The starting design is a nanobody that sits with all three CDR loops against its target, a metal-binding protein from a Rhodobacterales bacterium.

Target sequence: MNRRKFIFSTILTSFFFGFKTHSKELIPIHVYKDPNCGCCKKWINILNKKGFKATSEDMYSSELVQFKIKNKIPVNMVSCHTARVHEYIIEGHVPPEDIISLIDKKINAVGLAVPEMPYGSPGMGPEEKREAYDVFLVKKDGTTKVFNSYDAKG

Starting nanobody: QVQLQESGGGLVQAGGSLRLSCAASGTDLGSKNMGWYRQAPGKQREWVAGINMLGLTAYADFVKGRFTISRDNAKNTVFLQMNSLKPEDTAVYYCNRLPAGPTSSSEPWGKGTQVTVSS

Co-folded model of the target and the binder:
């Protein structure tokens, strides 16, 4: 005769601290680009991996030039694409971290620019082999100052 | 290695015209914001004109519509058409990237091209 013994399991009361997990909301950003801009598409993909929700629309070159002028982008700050995030304008291959820093600091400016397409800037080839470049704050008076700097690598 | 080569300078009478060329090797000028600069003896180098990678142009105030910057991407060349030349335009003319900031790469300066305007 096999007797089945019930083992009485004591209820372990555990104190659960309420952990609030905060998922950062994705930052909406809208990108204006030439339809054939491959480096623009690579920059968009980087943004989407870095806490942004990127959308884009194509512009013809003359329309894109007029859009940049309307948005107070200095001639020497021009790059291949322009983006709008919150009330800011982002010109070119600006690192996502610098965009986030601008937003978090609530700086009163037009926005940020990386002129041209520096090799190794986000979307412009491997960061490990980058050329030196600066990120500029574009001020509302049309002047600029250095916001951040990236030394050459490689 | 990037090399910039200016040409098209010379001696010209006041009111005359010259066309300067800036040819590049080792870089694609079509992807750059480019400018013309000049340096007269005993003076600092000064900006004259700029053309960005989208073809928008800008000029120093002293140009007053006399100069036109342009680009031919197929030839990897930037031009400065200079009309109504004055003795004050006498300088060595250089091309380079438009100024960005202290850390940004600039190209090595070329030898420049001498423009001499006689009265």
């Amino acid at each position: 005769m096999n007797r089945r013994k019930f083992i009485f399991s004591t209820i372990l009361t555990s104190f659960f601290f309420g952990f609030k997990t905060h998922s950062k909301e994705l930052i909406p950003i809208h990108v204006y680009k030439d339809p054939n801009c491959g480096c623009c598409k690579k920059w968009i993909n980087i943004l989407n991996k870095k806490g942004f929700k990127a959308t884009s629309e194509d512009m013809y070159s003359s329309e894109l030039v007029q859009f940049k002028i309307k948005n107070k982008i200095p001639v020497n700050m021009v790059s291949c694409h322009t983006a709008r995030v919150h009330e800011y304008i982002i010109e070119g291959h600006v690192p996502p971290e610098d965009i986030i820093s601008l937003i978090d600091k609530k700086i009163n400016a037009v926005g940020l620019a990386v002129p041209e397409m520096p090799y190794g800037s986000p979307g412009m080839g491997p960061e490990e082999k980058r050329e030196a470049y600066d990120v500029f704050l574009v001020k509302k008076d049309g002047t600029t100052k250095v916001f951040n700097s990236y030394d050459a690598k490689g | 290695q990037v090399q910039l080569q200016e040409s098209g300078g010379g001696l010209v009478q006041a009111g005359g015209s010259l066309r300067l060329s800036c040819a590049a090797s080792g870089t694609d000028l079509g992807s750059k914001n480019m400018g013309w600069y000049r340096q007269a003896p005993g003076k600092q180098r000064e900006w004259v004109a700029g053309i960005n990678m989208l073809g928008l142009t800008a000029y120093a105030d002293f140009v007053k519509g006399r100069f036109t910057i342009s680009r031919d991407n197929a030839k990897n060349t930037v031009f400065l058409q200079m009309n109504s030349l004055k003795p004050e335009d006498t300088a060595v003319y250089y091309c380079n990237r438009l100024p960005a900031g202290p850390t940004s790469s600039s190209e090595p300066w070329g030898k420049g091209t001498q423009v001499t305007v006689s009265s």

Numbering runs sequentially along each chain, rather than by an antibody scheme. All structures and binding effects here are computed, not measured.

In CDR1, Lys32 and Asn33 meet target Glu116, and Asn33 hydrogen-bonds to the backbone of target Val78. CDR2 lays Met53, Leu54 and Leu56 across a largely nonpolar surface that includes target Val65, Ile69, Val75, Val78 and Met117. From CDR3, Arg97 forms salt bridges with target Glu116 and Glu131, while Ala100 rests on target Phe136. Every mutation is made in the nanobody, on the running best.

## Design 1

What happens if we change methionine 53 to glutamine, leucine 56 to isoleucine and arginine 97 to lysine?

Prediction: Binding is reduced, and no reliable pose emerges. Glutamine brings a polar group where Met53 lay against target Val78 and Met117, and lysine may not reproduce the salt bridges of Arg97. The individual effects cannot be separated.

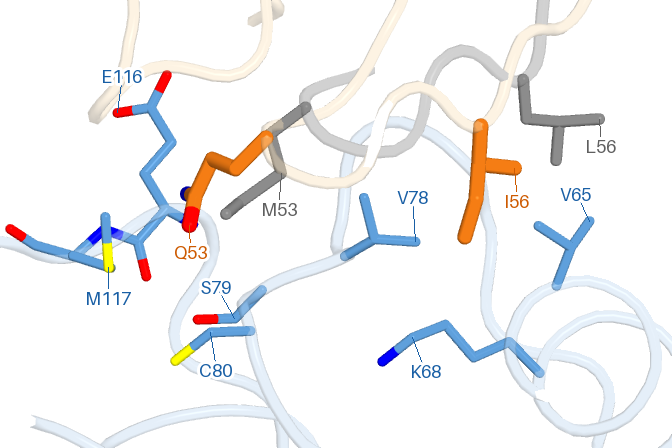
Methionine 53 to glutamine and leucine 56 to isoleucine near target Val65, Val78 and Met117, with old side chains gray, new ones orange and target residues blue. In every panel, a dashed line is a polar contact in that particular model; some don't hold up in repeat predictions, and the text doesn't count them.

## Design 2

How about serine 31 to threonine, leucine 54 to isoleucine and arginine 97 to phenylalanine?

Prediction: Binding is reduced here too, with the placement uncertain. Phenylalanine cannot pair with target Glu116 and Glu131, a plausible cost, though reshaping Leu54 against target Val65 and Val78 could also matter.

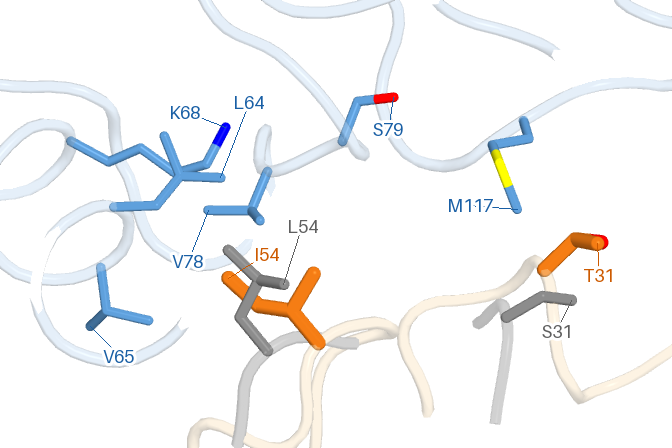
Leucine 54 to isoleucine and serine 31 to threonine, with target Val65, Val78 and Met117.

## Design 3

What does leucine 54 to tyrosine do alone?

Prediction: Binding is essentially unchanged. Tyrosine keeps the contacts with target Val65, Lys68 and Val78, reaches Ser61 and hydrogen-bonds to the Cys80 backbone. Meanwhile, nanobody Leu56 leaves target Val75, so gains and losses may cancel. Leu54 stays.

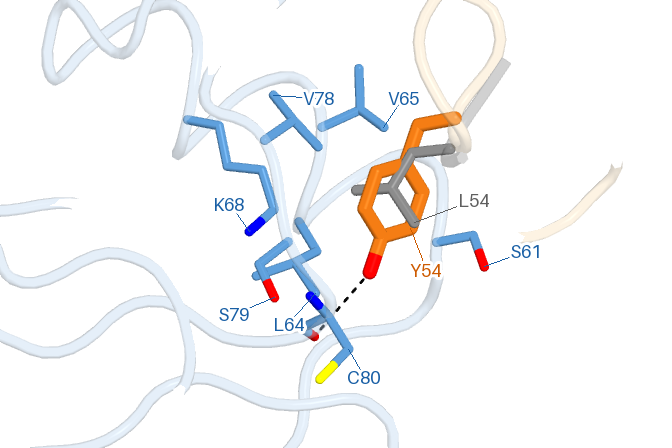
Leucine 54 to tyrosine among target Ser61, Val65, Lys68 and Cys80.

## Design 4

Suppose we change leucine 98 to arginine and threonine 103 to glutamate?

Prediction: Binding is reduced, without a dependable pose. Leu98 lay against target Asn76, and Thr103 hydrogen-bonded to target Asp134. Glutamate might be repelled by that aspartate, but the arginine could equally be responsible.

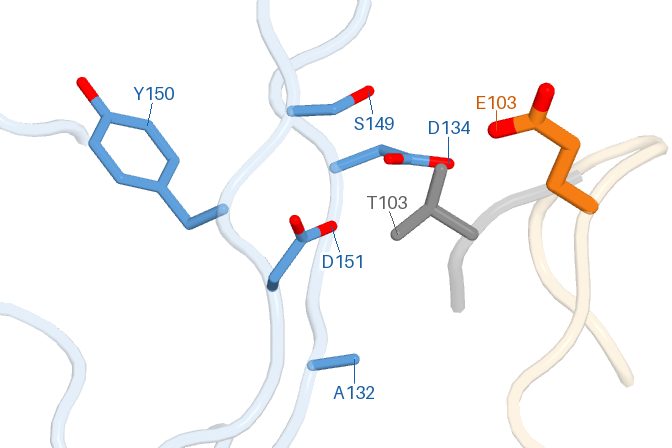
Threonine 103 to glutamate near target Ala132 and Asp134.

## Design 5

What follows from methionine 53 to isoleucine, threonine 103 to glycine and serine 105 to aspartate?

Prediction: Binding stays about level. Ile53 trades target Val78 for Glu116, Gly103 gives up the hydrogen bonds to target Asp134, and Asp105 makes no lasting contact. New CDR1 interactions with target Met117 and Glu131 may compensate. The starting design remains the running best.

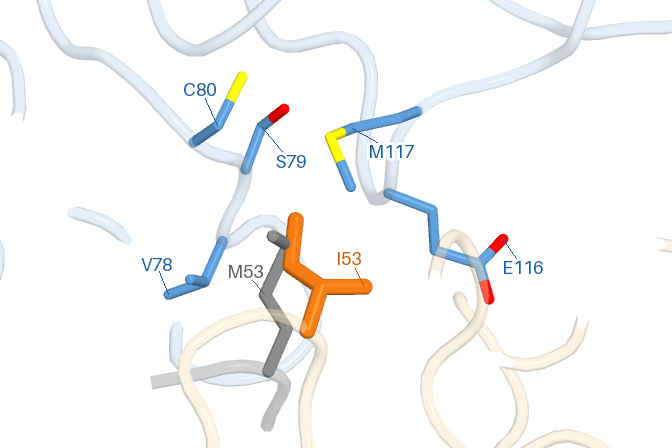
Methionine 53 to isoleucine beside target Val78, Cys80, Glu116 and Met117.

## Design 6

What about asparagine 33 to aspartate, leucine 54 to lysine and leucine 98 to isoleucine?

Prediction: Binding is greatly reduced, and the model cannot place the nanobody with confidence. Aspartate lacks the amide with which Asn33 can donate a hydrogen bond to the target Val78 backbone, and it brings negative charge near target Glu116. Lys54 would sit near target Lys68. Either mismatch could contribute.

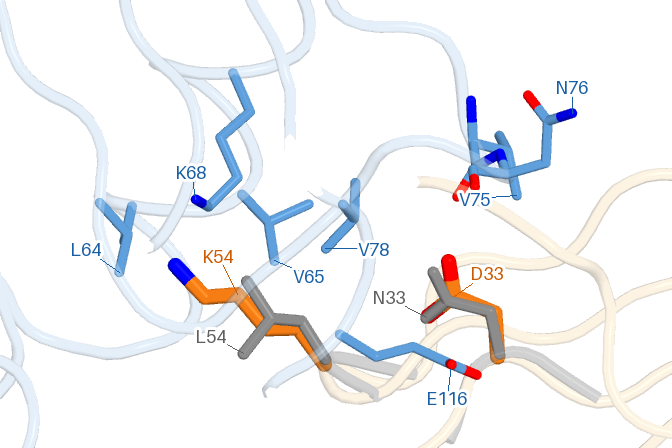
Asparagine 33 to aspartate and leucine 54 to lysine, laid onto the earlier pose near target Lys68, Val78 and Glu116.

## Design 7

Where do serine 31 to tyrosine, leucine 98 to proline and proline 102 to leucine take us?

Prediction: To reduced binding and an unsettled pose. The original residues lay by target Met117, Asn76 and Val146, respectively. Removing one proline and adding another could reshape CDR3, but no pose is available to confirm that.

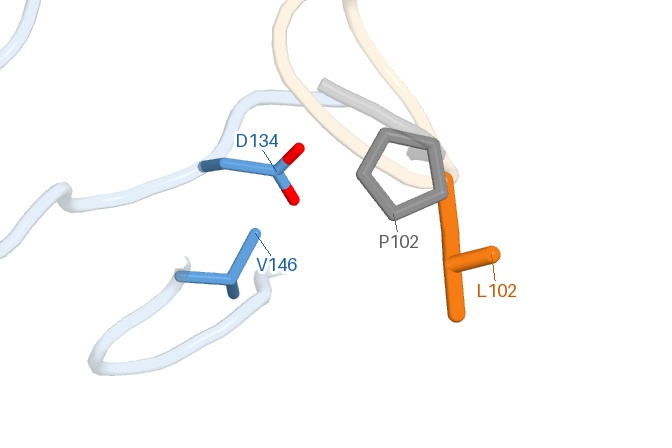
Proline 102 to leucine near target Asp134 and Val146.

## Design 8

What if we change serine 31 to isoleucine, leucine 56 to methionine and alanine 100 to threonine?

Prediction: Binding is greatly improved. Ile31 settles against target Met117, which serine only grazed. Flexible Met56 keeps target Val75 and exchanges Ile69 for Val65 and Val78. Thr100 adds target Pro115 to its Phe136 contact. Fuller nonpolar packing probably explains the gain, though no single mutation can take the credit. This becomes the running best.

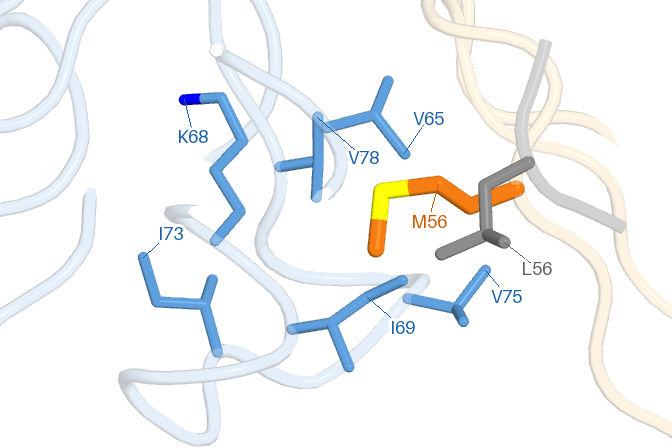
Leucine 56 to methionine among target Val65, Ile69, Val75 and Val78.

## Design 9

Does lysine 32 to arginine make a difference?

Prediction: Binding is improved. Lysine merely lay against target Glu116, whereas arginine forms salt bridges with both Glu116 and Glu131, probably helped by its longer reach and broad charged head. Nanobody Ile31 also gains a backbone hydrogen bond to target Met117. Arg32 joins the running best.

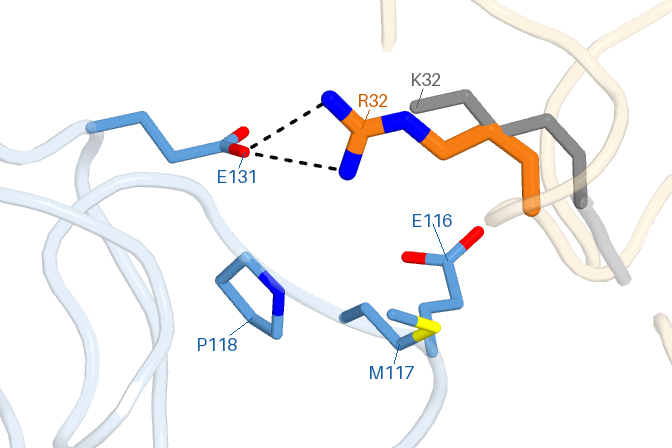
Lysine 32 to arginine with target Glu116 and Glu131.

## Design 10

How do methionine 53 to isoleucine and leucine 54 to lysine fare together?

Prediction: Binding is sharply reduced, leaving no trustworthy pose. Ile53 was tolerated in design 5, while Lys54 also appeared in design 6. Suspicion therefore falls on placing a charge among target Leu64, Val65 and Val78, next to Lys68, although lysine is never tested alone.

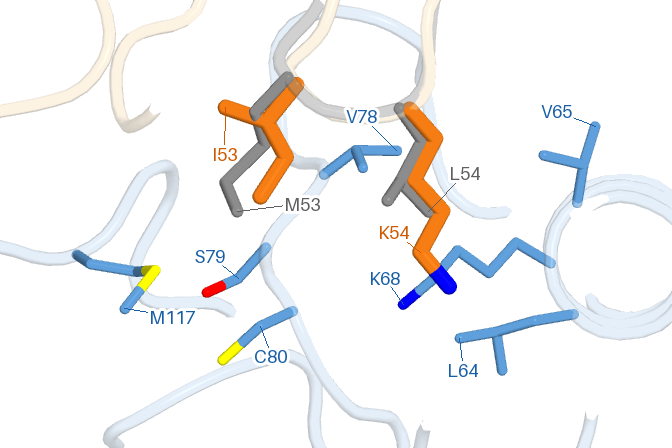
Leucine 54 to lysine and methionine 53 to isoleucine, laid onto the earlier pose near target Leu64, Val65, Lys68 and Met117.

## Design 11

And methionine 56 to arginine with serine 105 to asparagine?

Prediction: Binding is about the same. Arg56 keeps target Ile69 and swaps Val65 for Val75, perhaps because its long hydrocarbon stem can stand in for methionine. Asn105 only brushes the target. Neither is kept.

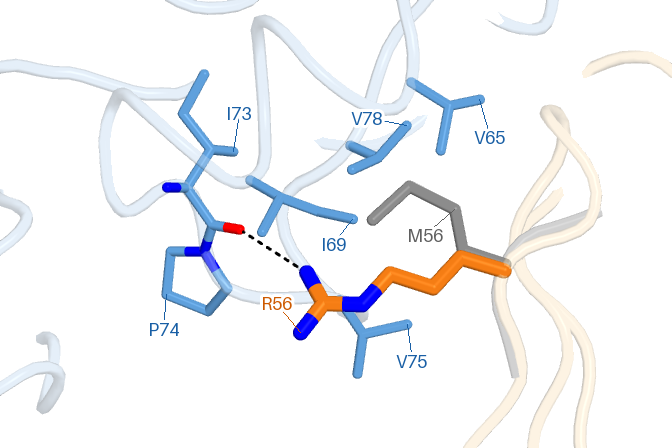
Methionine 56 to arginine near target Val65, Ile69 and Val75.

## Design 12

What comes of serine 106 to proline?

Prediction: Binding is effectively unchanged. Neither residue holds a contact with the target, and any stiffening of CDR3 brings no evident benefit. Ser106 stays.

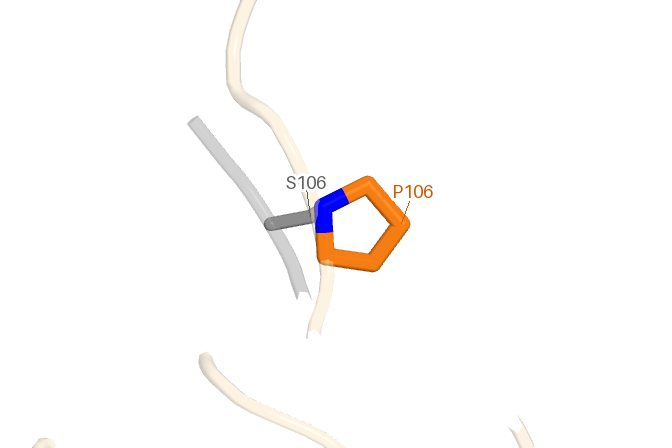
Serine 106 to proline, with no target residue close enough to draw.

## Design 13

Now consider leucine 98 to isoleucine and threonine 100 to proline: what changes?

Prediction: Binding remains much as it was. Ile98 leaves target Asn76, and Pro100 keeps target Pro115 but trades Met77 and Phe136 for Glu116. CDR1 loses hydrogen bonds, which new contacts from nanobody Pro102 and Thr103 may offset. The running best stands.

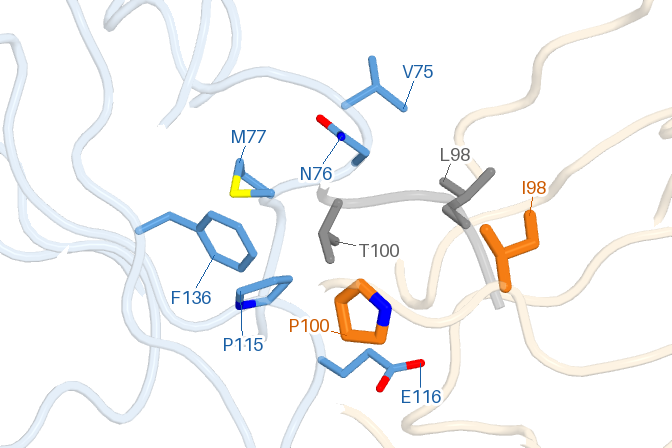
Threonine 100 to proline and leucine 98 to isoleucine near target Asn76, Pro115 and Phe136.

## Design 14

What is the effect of arginine 32 to tyrosine?

Prediction: Binding is greatly reduced. Tyrosine still lies against target Glu116 but, being uncharged, loses the salt bridges to Glu116 and Glu131. Nanobody Ile31 also comes away from target Met117, so the cost probably extends beyond the charge.

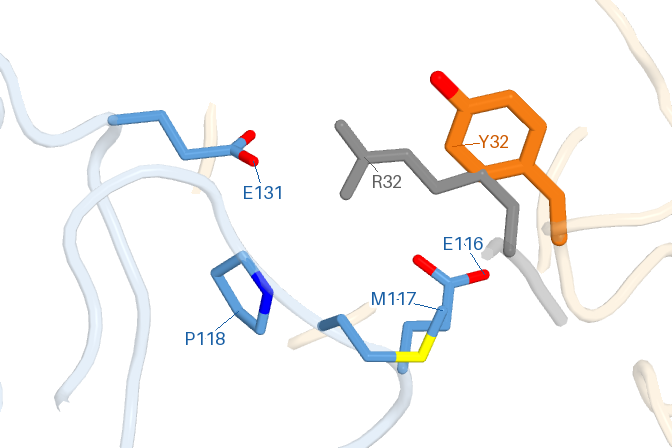
Arginine 32 to tyrosine with target Glu116, Met117 and Glu131.

## Design 15

What should we expect from asparagine 52 to alanine and proline 99 to arginine?

Prediction: Binding is improved. Ala52 gives up a hydrogen bond to the target Val75 backbone but still touches Val75 and Val78. Arg99 preserves the backbone hydrogen bond to target Asn76. Nanobody Ala58 and Leu98 now reach target Val75, suggesting a closer fit there, even though Arg32 loses target Glu131. Both mutations enter the running best, their separate effects unknown.

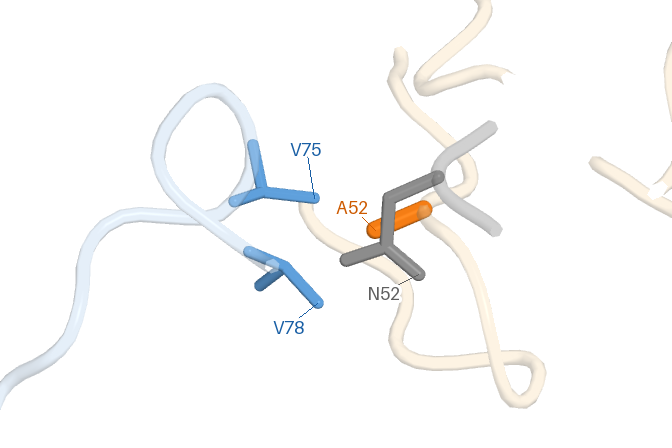
Asparagine 52 to alanine against target Val75 and Val78.

## Design 16

What if arginine 32 to lysine accompanies asparagine 33 to serine?

Prediction: Binding is reduced. Lys32 loses the salt bridge to target Glu116, and the shorter Ser33 neither touches target Val78 nor hydrogen-bonds to its backbone. Either loss may contribute.

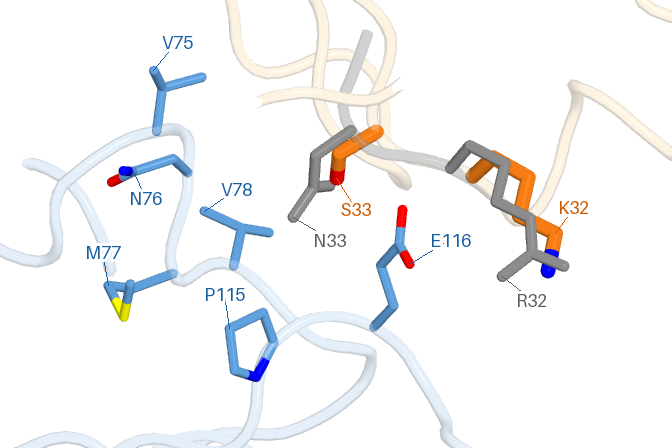
Asparagine 33 to serine and arginine 32 to lysine near target Val78 and Glu116.

## Design 17

How does arginine 32 to tyrosine behave on the current running best?

Prediction: Binding is roughly unchanged. Tyrosine loses the salt bridge to target Glu116 but stays against it. Unlike in design 14, there is no bridge to target Glu131 to lose, and nanobody Ile31 keeps its contact. A mutation's cost evidently depends on its surroundings. Arg32 is retained.

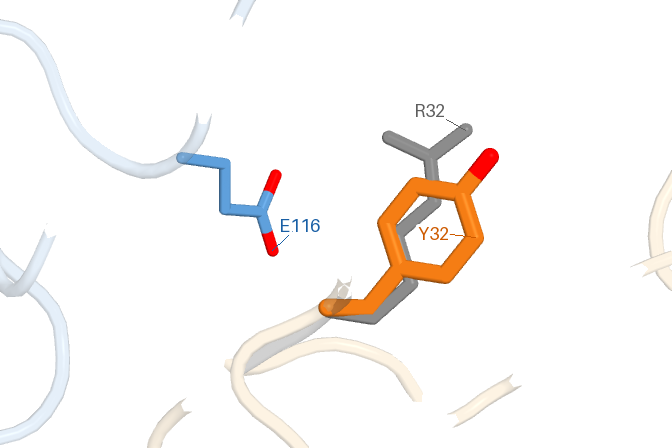
Arginine 32 to tyrosine beside target Glu116.

## Design 18

What results from alanine 52 to valine and arginine 99 to methionine?

Prediction: Binding is reduced. Both positions keep their contacts, and Arg32 even regains target Glu131. However, nanobody Leu98 leaves target Val75 and Met53 leaves target Glu116. Valine may be too bulky, but the contacts do not clearly explain the decline.

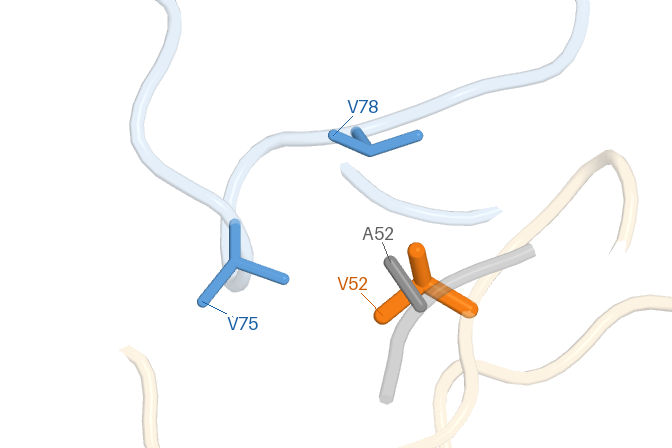
Alanine 52 to valine against target Val75 and Val78.

## What this target wants

Design 15 is the overall best, with a confidently modelled interface and predicted binding greatly improved over the start. It carries Ile31, Arg32, Ala52, Met56, Arg99 and Thr100.

Final nanobody: QVQLQESGGGLVQAGGSLRLSCAASGTDLGIRNMGWYRQAPGKQREWVAGIAMLGMTAYADFVKGRFTISRDNAKNTVFLQMNSLKPEDTAVYYCNRLRTGPTSSSEPWGKGTQVTVSS

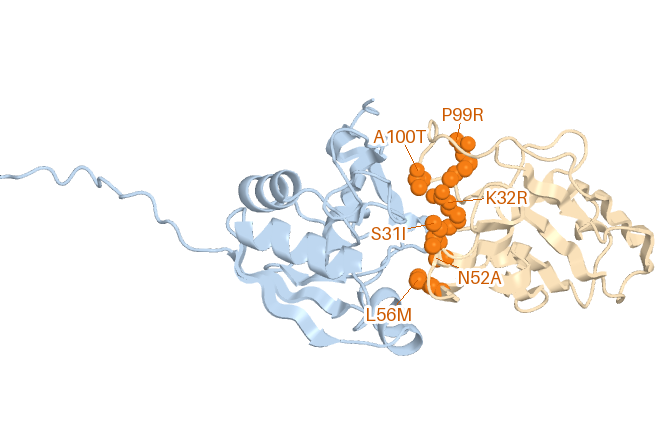
The final complex, with the target pale blue, the nanobody pale orange and side chains that differ from the start as orange spheres.

The predictions favor nonpolar coverage: nanobody Ile31 and Met53 on target Met117, Leu54 on target Leu64, and Met56 across target Val65, Ile69, Val75 and Val78. They also favor small Ala52 and Leu98 by target Val75, and Thr100 against target Pro115 and Phe136. Much of this evidence comes from combined mutations.

For polar contacts, they favor arginine at nanobody positions 32 and 97 facing target Glu116, although the value of Arg32 depends on context. Nanobody Asn33 hydrogen-bonds to the target Val78 backbone, and position 99 holds target Asn76 through its own backbone.

The predictions argue against lysine at nanobody position 54, replacing Asn33 or Arg97 and, more tentatively, enlarging Ala52. The mutations tried at positions 105 and 106 offer no predicted gain.